# Editing a minibinder against a Stentor cystatin domain

The target is a cystatin domain-containing protein from the ciliate Stentor coeruleus, or possibly one domain of it.

Target sequence: MKAGGFNAAQAATGEVQNIIEQVRNAVADQIGNVGEYRAHSFQRQVVAGTNYKVKVHIFGDQYIHIKVFVPLPYTQQPPQLSTCETGKTESDPIN

The binder is a helical miniprotein of 91 residues.

Starting design: SVKKGMRALIKYVSKIIDDAPSPEEFINDGYNFLTTLSKAEKLEIYRGLKKAGLIDDYLKELRRMRKLAKKYGSKKLEKEAIKHYNFIASQ

In silico complex, binder last:
């Protein structure tokens, strides 16, 4: 494993769900409100803070992939949405 | 508050050490944390730790990181942990 890479994909946790809730409005601004918004799986990368790539279940068999940056705790800044990719399936790999 | 933020930072570093699922993930996360901090961010951390009275608590975590890096044979991480320790301690 190279330094600086994302870790292997993992099943979502309550912590990851909490993180993506904090960017829910930013996601909704891009794709509209969704009824379901449940983290399915994620990869993370430490970078003076943490980048998360999260597969999110939104509707039926529809998923999105979002990238969220969580700043270091001492900054006391909230998670920031970096990217949002629509049109994903459960089996699409997170990139 | 500054103290709450610095305690959270110390816990963040503790989790890199204690919660890593493998030596490889510990080394990767520790190295990335230490090498992606800018000088300005390191100074902000120092000032916050000093104001909060938590310099020694933070230095303790950096010693733990160095010790584990040495145990796992990662000279790169060991070197970066020492470097950051000395920077904080010498301010």
């Amino acid at each position: 494993m190279k330094a600086g890479g994302f870790n292997a994909a993992q099943a979502a946790t309550g912590e990851v769900q909490n993180i993506i809730e904090q960017v829910r409005n930013a996601v909704a601004d891009q794709i509209g409100n969704v009824g379901e918004y449940r983290a399915h799986s994620f990869q993370r990368q430490v970078v003076a803070g943490t980048n998360y790539k999260v597969k999110v279940h939104i509707f039926g068999d529809q998923y999105i992939h979002i990238k969220v940056f969580v700043p270091l705790p001492y900054t006391q800044q909230p998670p920031q949405l970096s990217t949002c990719e629509t049109g994903k399936t459960e089996s699409d790999p997170i990139n | 508050s500054v103290k709450k933020g610095m305690r959270a930072l110390i816990k963040y570093v503790s989790k890199i050490i204690d919660d890593a699922p493998s030596p490889e993930e510990f080394i990767n996360d520790g190295y990335n944390f230490l090498t992606t901090l800018s000088k300005a961010e390191k100074l902000e951390i120092y000032r916050g730790l000093k104001k909060a009275g938590l310099i020694d608590d933070y230095l303790k975590e950096l010693r733990r990181m160095r010790k584990l890096a040495k145990k796992y044979g990662s000279k790169k991480l060991e070197k970066e942990a020492i470097k950051h320790y000395n920077f904080i301690a010498s301010q």

The site spans target residues R44, V46 and T50 in strands, P73 and Y74 in a helix, and A3, N7, V47, A48, G49, L72 and Q76 in loops.

Nothing here is measured: the structures are predictions, and each effect comes from comparing the scores of modelled interfaces. Every edit changes a binder residue in the template, the best design so far, which at first is the starting design.

## Trial 1: F33I

F33, in the binder's second helix, rests against target L72. What happens when a branched aliphatic side chain replaces its ring?

Computed binding stays about level, and the template keeps F33. Isoleucine only grazes target V46, A48 and L72, so close aromatic packing here seems dispensable in this design.

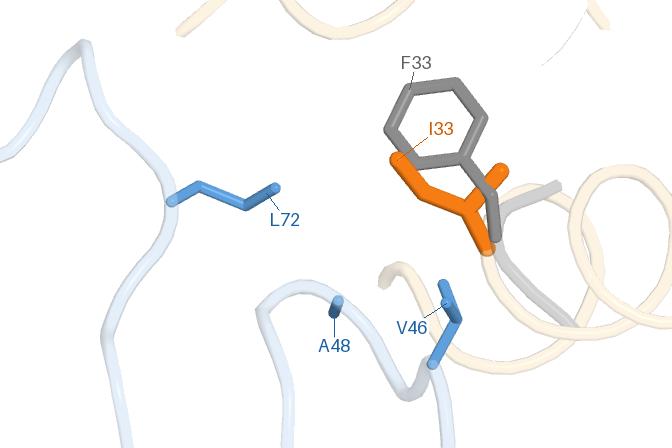
F33I beside target V46, A48 and L72, with the old side chain gray, the new one orange and target residues blue. Only one of the repeated predictions is pictured each time, with dashes for its possible hydrogen bonds; the text goes by what most predictions agree on, which may be fewer bonds.

## Trial 2: L37R

Binder L37 lies in a loop, just brushing target A48 and L72. How does a long, positively charged side chain fare there?

The variant is less likely to bind, by the model, and is dropped. It has no reliable placement on the target. These nonpolar neighbours offer no counter-charge, which may make arginine costly.

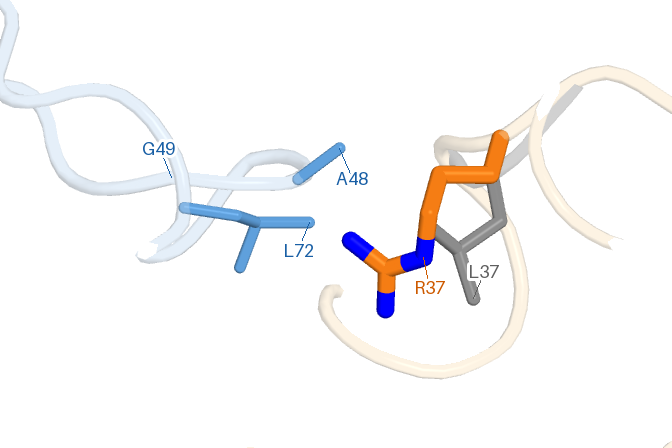
L37R, laid onto the earlier design's pose, with target A48, G49 and L72.

## Trial 3: E44W

E44, in the binder's third helix, lies against target Y74 and hydrogen-bonds to it. What does trading the carboxylate for an indole do?

The modelled interface deteriorates, so E44 stays. The variant's position is too uncertain to read contacts from. Tryptophan cannot accept a hydrogen bond as glutamate does, and its bulk may also interfere.

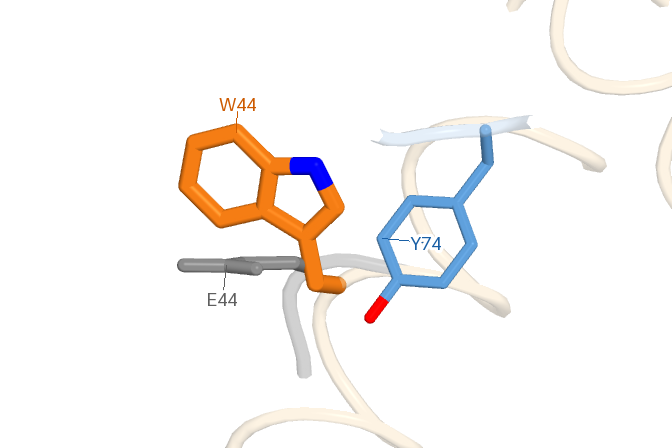
E44W with target Y74.

## Trial 4: I45W

The next binder residue, I45, makes nonpolar contact with the same target Y74. What is the effect of a much larger side chain?

This edit is expected to hurt and is discarded. No dependable complex emerges, possibly because a space that suits isoleucine cannot hold a double ring.

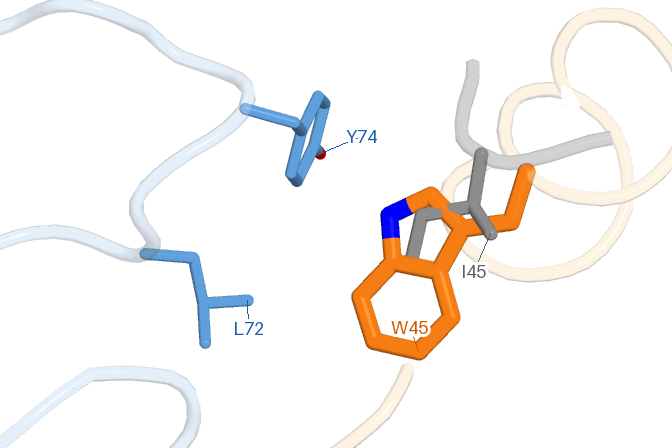
I45W with target L72 and Y74.

## Trial 5: D29N

D29, in the binder's second helix, forms a salt bridge with target R44 and touches target V46. What follows from keeping its shape but removing its charge?

Computed binding goes down, and D29 remains. The model cannot dock the variant with confidence. Since asparagine is nearly the same size, lost attraction to the arginine is the likely cause.

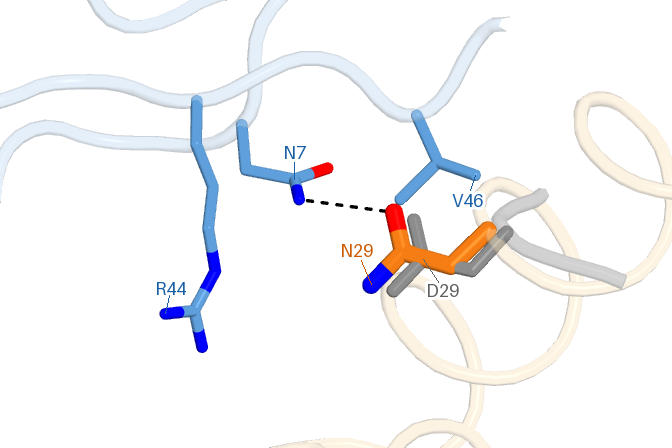
D29N with target N7, R44 and V46.

## Trial 6: L37F

Binder L37 still makes only glancing contact with target A48 and L72. How does a larger, uncharged residue compare?

The variant is inferior by the score and is set aside. Its binding mode is unresolved. With both arginine and phenylalanine disfavoured, size or shape may matter here as well as charge.

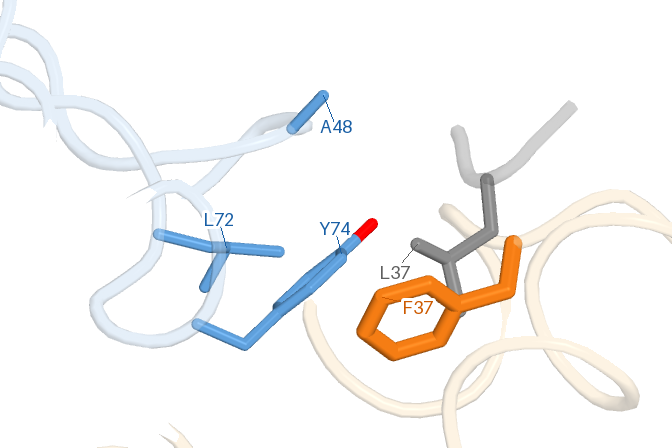
L37F with target A48, L72 and Y74.

## Trial 7: L9F

L9, in the binder's first helix, leans on target Y74. What changes with an aromatic ring in its place?

The modelled interface improves, and L9F enters the template. F9 reaches target L72 and P73 as well as Y74. Its longer reach over this hydrophobic patch probably outweighs the loss of binder A8's contact with target P73 and of binder Y12's hydrogen bond to target T50.

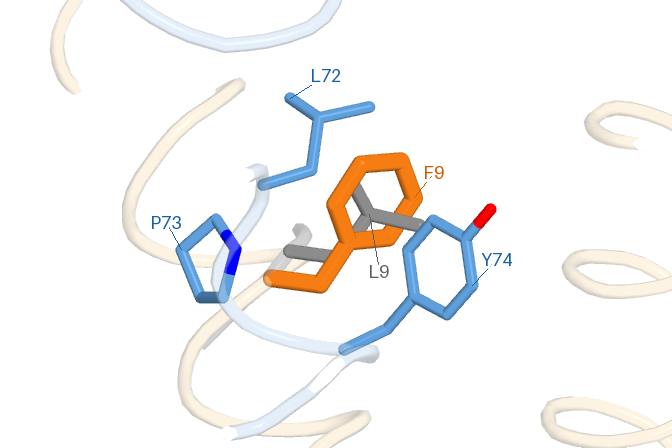
L9F with target L72, P73 and Y74.

## Trial 8: N32I

N32, in the binder's second helix, now touches target A3 and V46 and hydrogen-bonds to the backbone of target G4. What if it becomes purely hydrophobic?

Computed binding falls sharply, and N32 is retained. The variant finds no trustworthy position. Isoleucine cannot hydrogen-bond through its side chain, so it may leave target backbone groups without a partner.

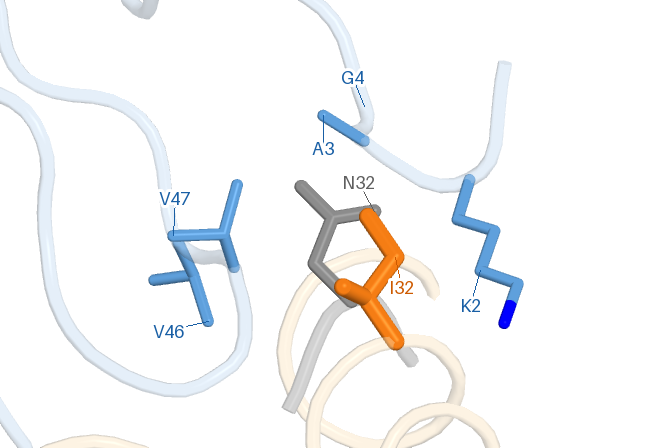
N32I with target K2, A3, G4, V46 and V47.

## Trial 9: F9W

Binder F9 spans target L72, P73 and Y74. What does enlarging its ring system do?

By the model, the variant is far less likely to bind, so F9 stays. The prediction settles on no convincing arrangement. A plausible reading is that phenylalanine already fills the space and tryptophan overfills it.

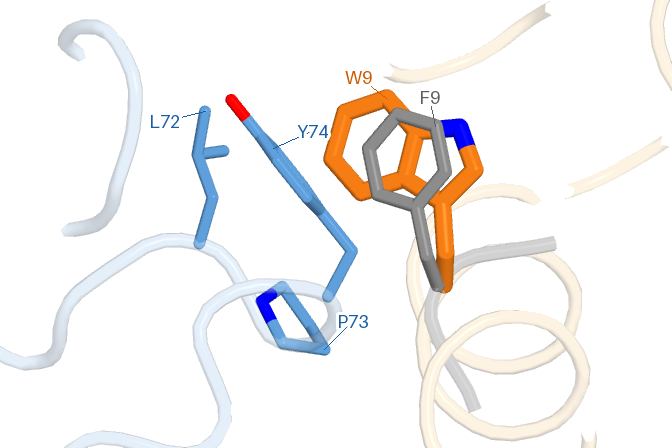
F9W with target L72, P73 and Y74.

## Trial 10: Y12W

Y12, in the binder's first helix, contacts target L72 and P73 and hydrogen-bonds to the backbone of target G49. How does tryptophan perform here?

Computed binding rises greatly, and Y12W joins L9F in the template. W12 gives up the hydrogen bond but lies against target V46, G49, L72 and P73, while binder N32 loses its packing against V46. The broad indole appears to join two nonpolar parts of the site, a role seemingly worth more than tyrosine's hydroxyl.

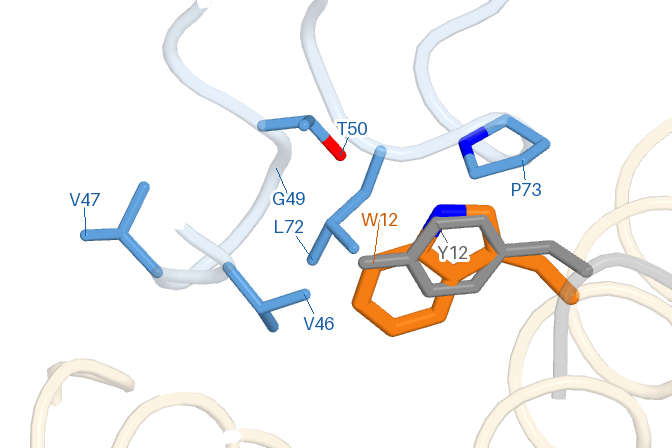
Y12W with target V46, V47, G49, T50, L72 and P73.

## Trial 11: D29S

In this template, binder D29 touches target V46 without a salt bridge to R44. What does a small, neutral, polar residue do in its place?

The variant is inferior by the score and is not kept. S29 still touches V46 and hydrogen-bonds to target N7. Binder E25 and N28 gain hydrogen bonds to target Q10 and N7 respectively, and binder N32 regains its packing against V46, but binder F33 leaves target L72. The added bonds may not repay that loss and the missing charge near R44.

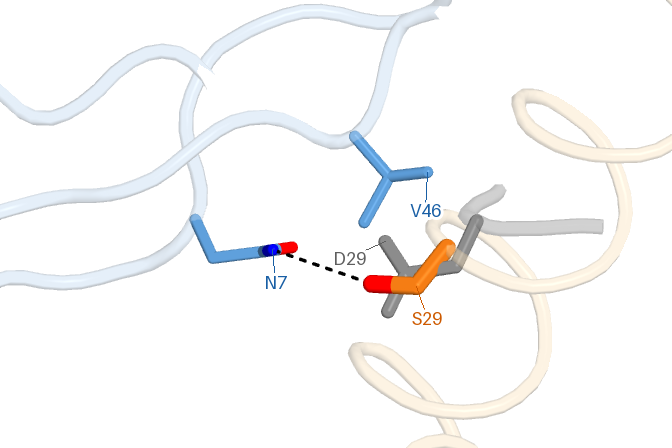
D29S with target N7 and V46.

## Trial 12: G5H

G5, in the binder's first helix, has only marginal contact with target P73, Y74 and Q76. What comes of adding an imidazole side chain?

The modelled interface is about as good as before, and the template keeps G5. H5 meets Q76 and hydrogen-bonds to it, while binder S1 loses its backbone hydrogen bond to that residue. One interaction may simply replace the other.

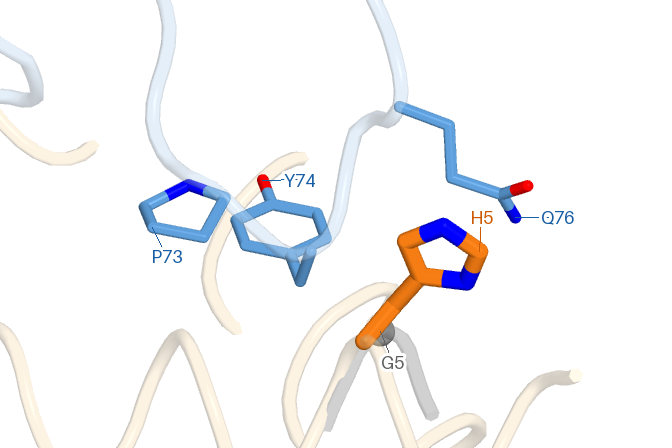
G5H with target P73, Y74 and Q76.

## Trial 13: F9M

Binder F9 covers target L72, P73 and Y74 with a rigid ring. How does a flexible, sulfur-containing chain compare?

Computed binding hardly moves, and F9 is kept. M9 contacts L72 and Y74, though not P73. Taken with leucine and tryptophan, this suggests that hydrophobic reach without excess bulk matters more than aromaticity.

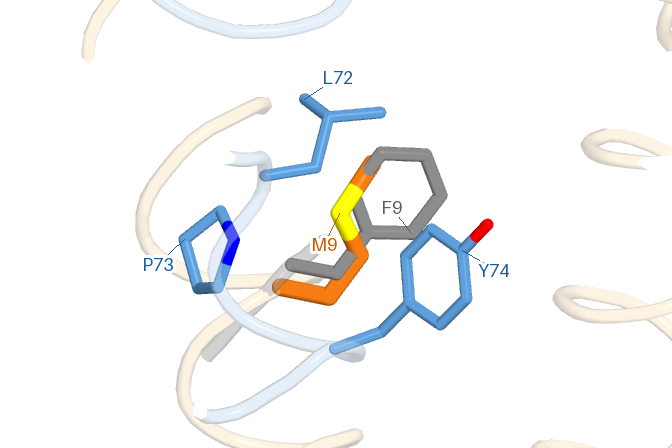
F9M with target L72, P73 and Y74.

## Trial 14: D29L

Binder D29 sits against the nonpolar target V46. What happens if it is made nonpolar too?

The edit is expected to hurt badly and is rejected. No credible docking results. All three replacements remove the negative charge, which suggests that it matters even without a modelled salt bridge; leucine also gives up hydrogen bonding.

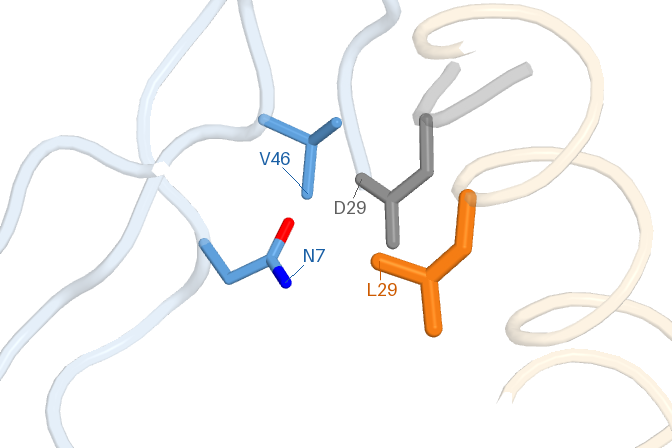
D29L with target N7 and V46.

## Trial 15: E41Q

E41, in the binder's third helix, is only just in contact with target A48 and Y74. What does neutralizing it do?

The variant is more likely to bind, by the model, and E41Q is carried forward. Q41 skims the same two residues, so the contacts do not explain the gain. Removing a charge beside a largely nonpolar surface is one possible reason.

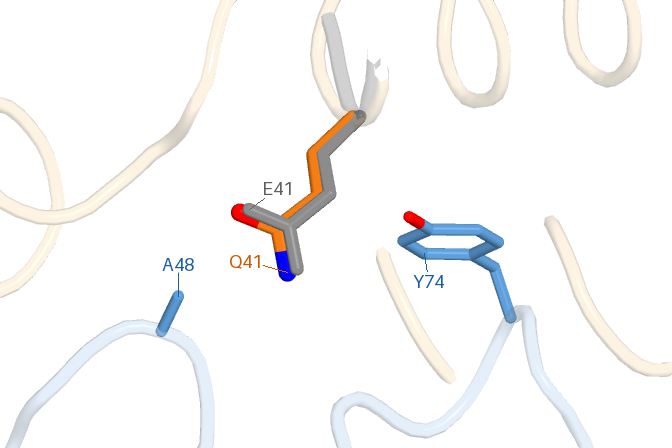
E41Q with target A48 and Y74.

## Trial 16: I45Y

Binder I45 still rests against target Y74. What results from setting a second tyrosine there?

Computed binding goes down, leaving I45 in place. Y45 keeps the contact with Y74, but binder F33 parts from target L72, and binder E25 loses the salt bridge it makes with target R44 in this template. As with tryptophan, a bulky ring may push the binder out of position.

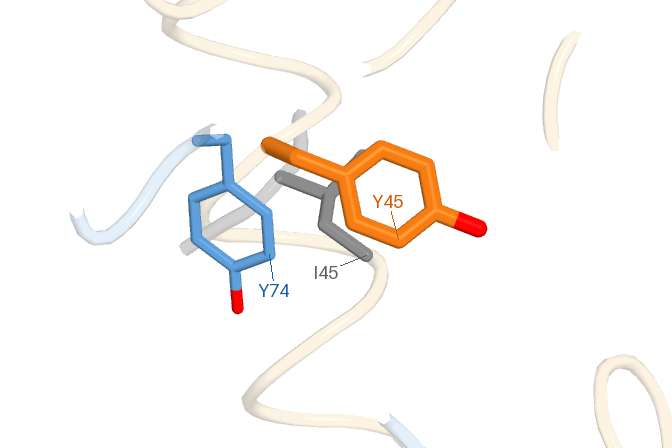
I45Y with target Y74.

## Trial 17: G5D

Binder G5 sits at the fringe of target P73, Y74 and Q76. How does a short acidic side chain fare?

The modelled interface deteriorates, and G5 stays. Like histidine, D5 touches and hydrogen-bonds to Q76. However, the salt bridge between binder D29 and target R44, present in this template, disappears. That distant loss may explain why the two edits differ.

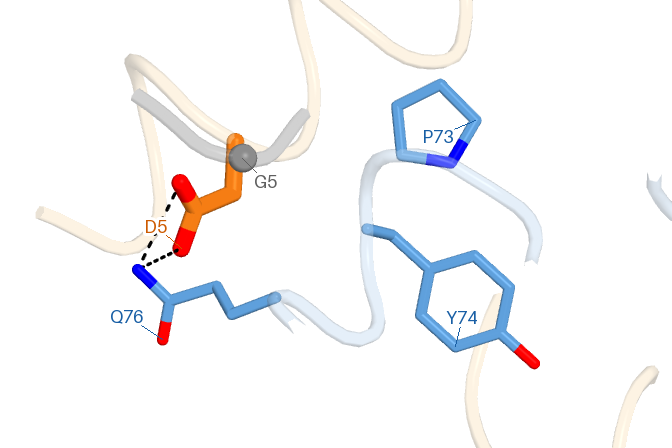
G5D with target P73, Y74 and Q76.

## Trial 18: S1N

S1, at the binder's N-terminus, makes a backbone hydrogen bond to target Q76. What does a somewhat larger polar residue change?

The variant is level with the template by the score, and S1 is retained. N1 loses the bond and only brushes Q76, suggesting that this peripheral link contributes little.

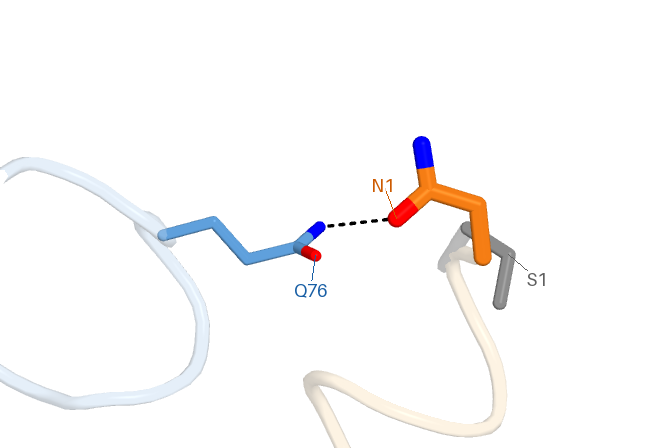
S1N with target Q76.

## Trial 19: L37F

Binder L37 now sits against target A48. What does phenylalanine do in a template carrying L9F, Y12W and E41Q?

Computed binding drops steeply, and the edit is discarded. F37 contacts target A48 and L72. Binder E25 and N28 gain contacts with target N7, and N28 also hydrogen-bonds to the backbone of target G5. Yet binder F9 loses target P73, and binder F33 loses L72. The ring probably shifts the binder, trading central hydrophobic packing for contacts at the edge.

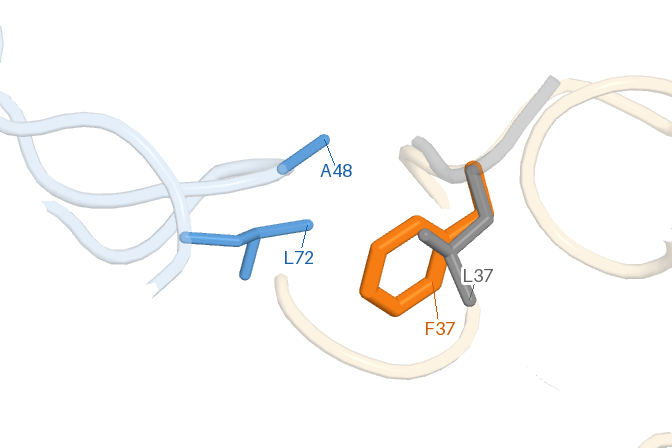
L37F with target A48 and L72.

## What this target wants from a binder

The best design carries L9F + Y12W + E41Q. Its modelled interface is confident, and it is far superior to the start by the score.

Final design: SVKKGMRAFIKWVSKIIDDAPSPEEFINDGYNFLTTLSKAQKLEIYRGLKKAGLIDDYLKELRRMRKLAKKYGSKKLEKEAIKHYNFIASQ

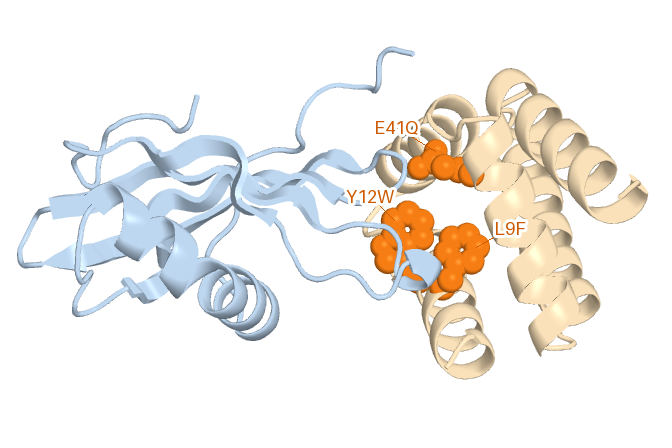
The final complex, with the target pale blue, the binder pale orange and side chains that differ from the start as orange spheres.

The predictions favor well-fitted hydrophobic cover of target V46, G49, L72, P73 and Y74. Tryptophan suits binder position 12, while position 9 prefers phenylalanine or methionine. Binder M6 and I45 also flank Y74, and binder F33 meets L72, although isoleucine did about as well there in the starting design.

Around this core, the predictions favor specific polar partners. Binder D29 pairs with target R44, as does binder E25, and binder E44 hydrogen-bonds to target Y74. Binder N32 and T36 hydrogen-bond to the target backbone at V46 and A48 respectively. Neutral glutamine is preferred to glutamate at binder position 41. The positions of E25, M6 and T36 were never varied, so their importance is inferred from contacts alone.

The edits expected to hurt are tryptophan at binder position 9, larger residues at 37 and 45, removal of the acid at 29 or 44, isoleucine at 32 and aspartate at 5. Extra hydrogen bonds around target N7 and Q76 bring no computed gain in these trials, so the predictions favor preserving the central packing and the charge pairing with R44.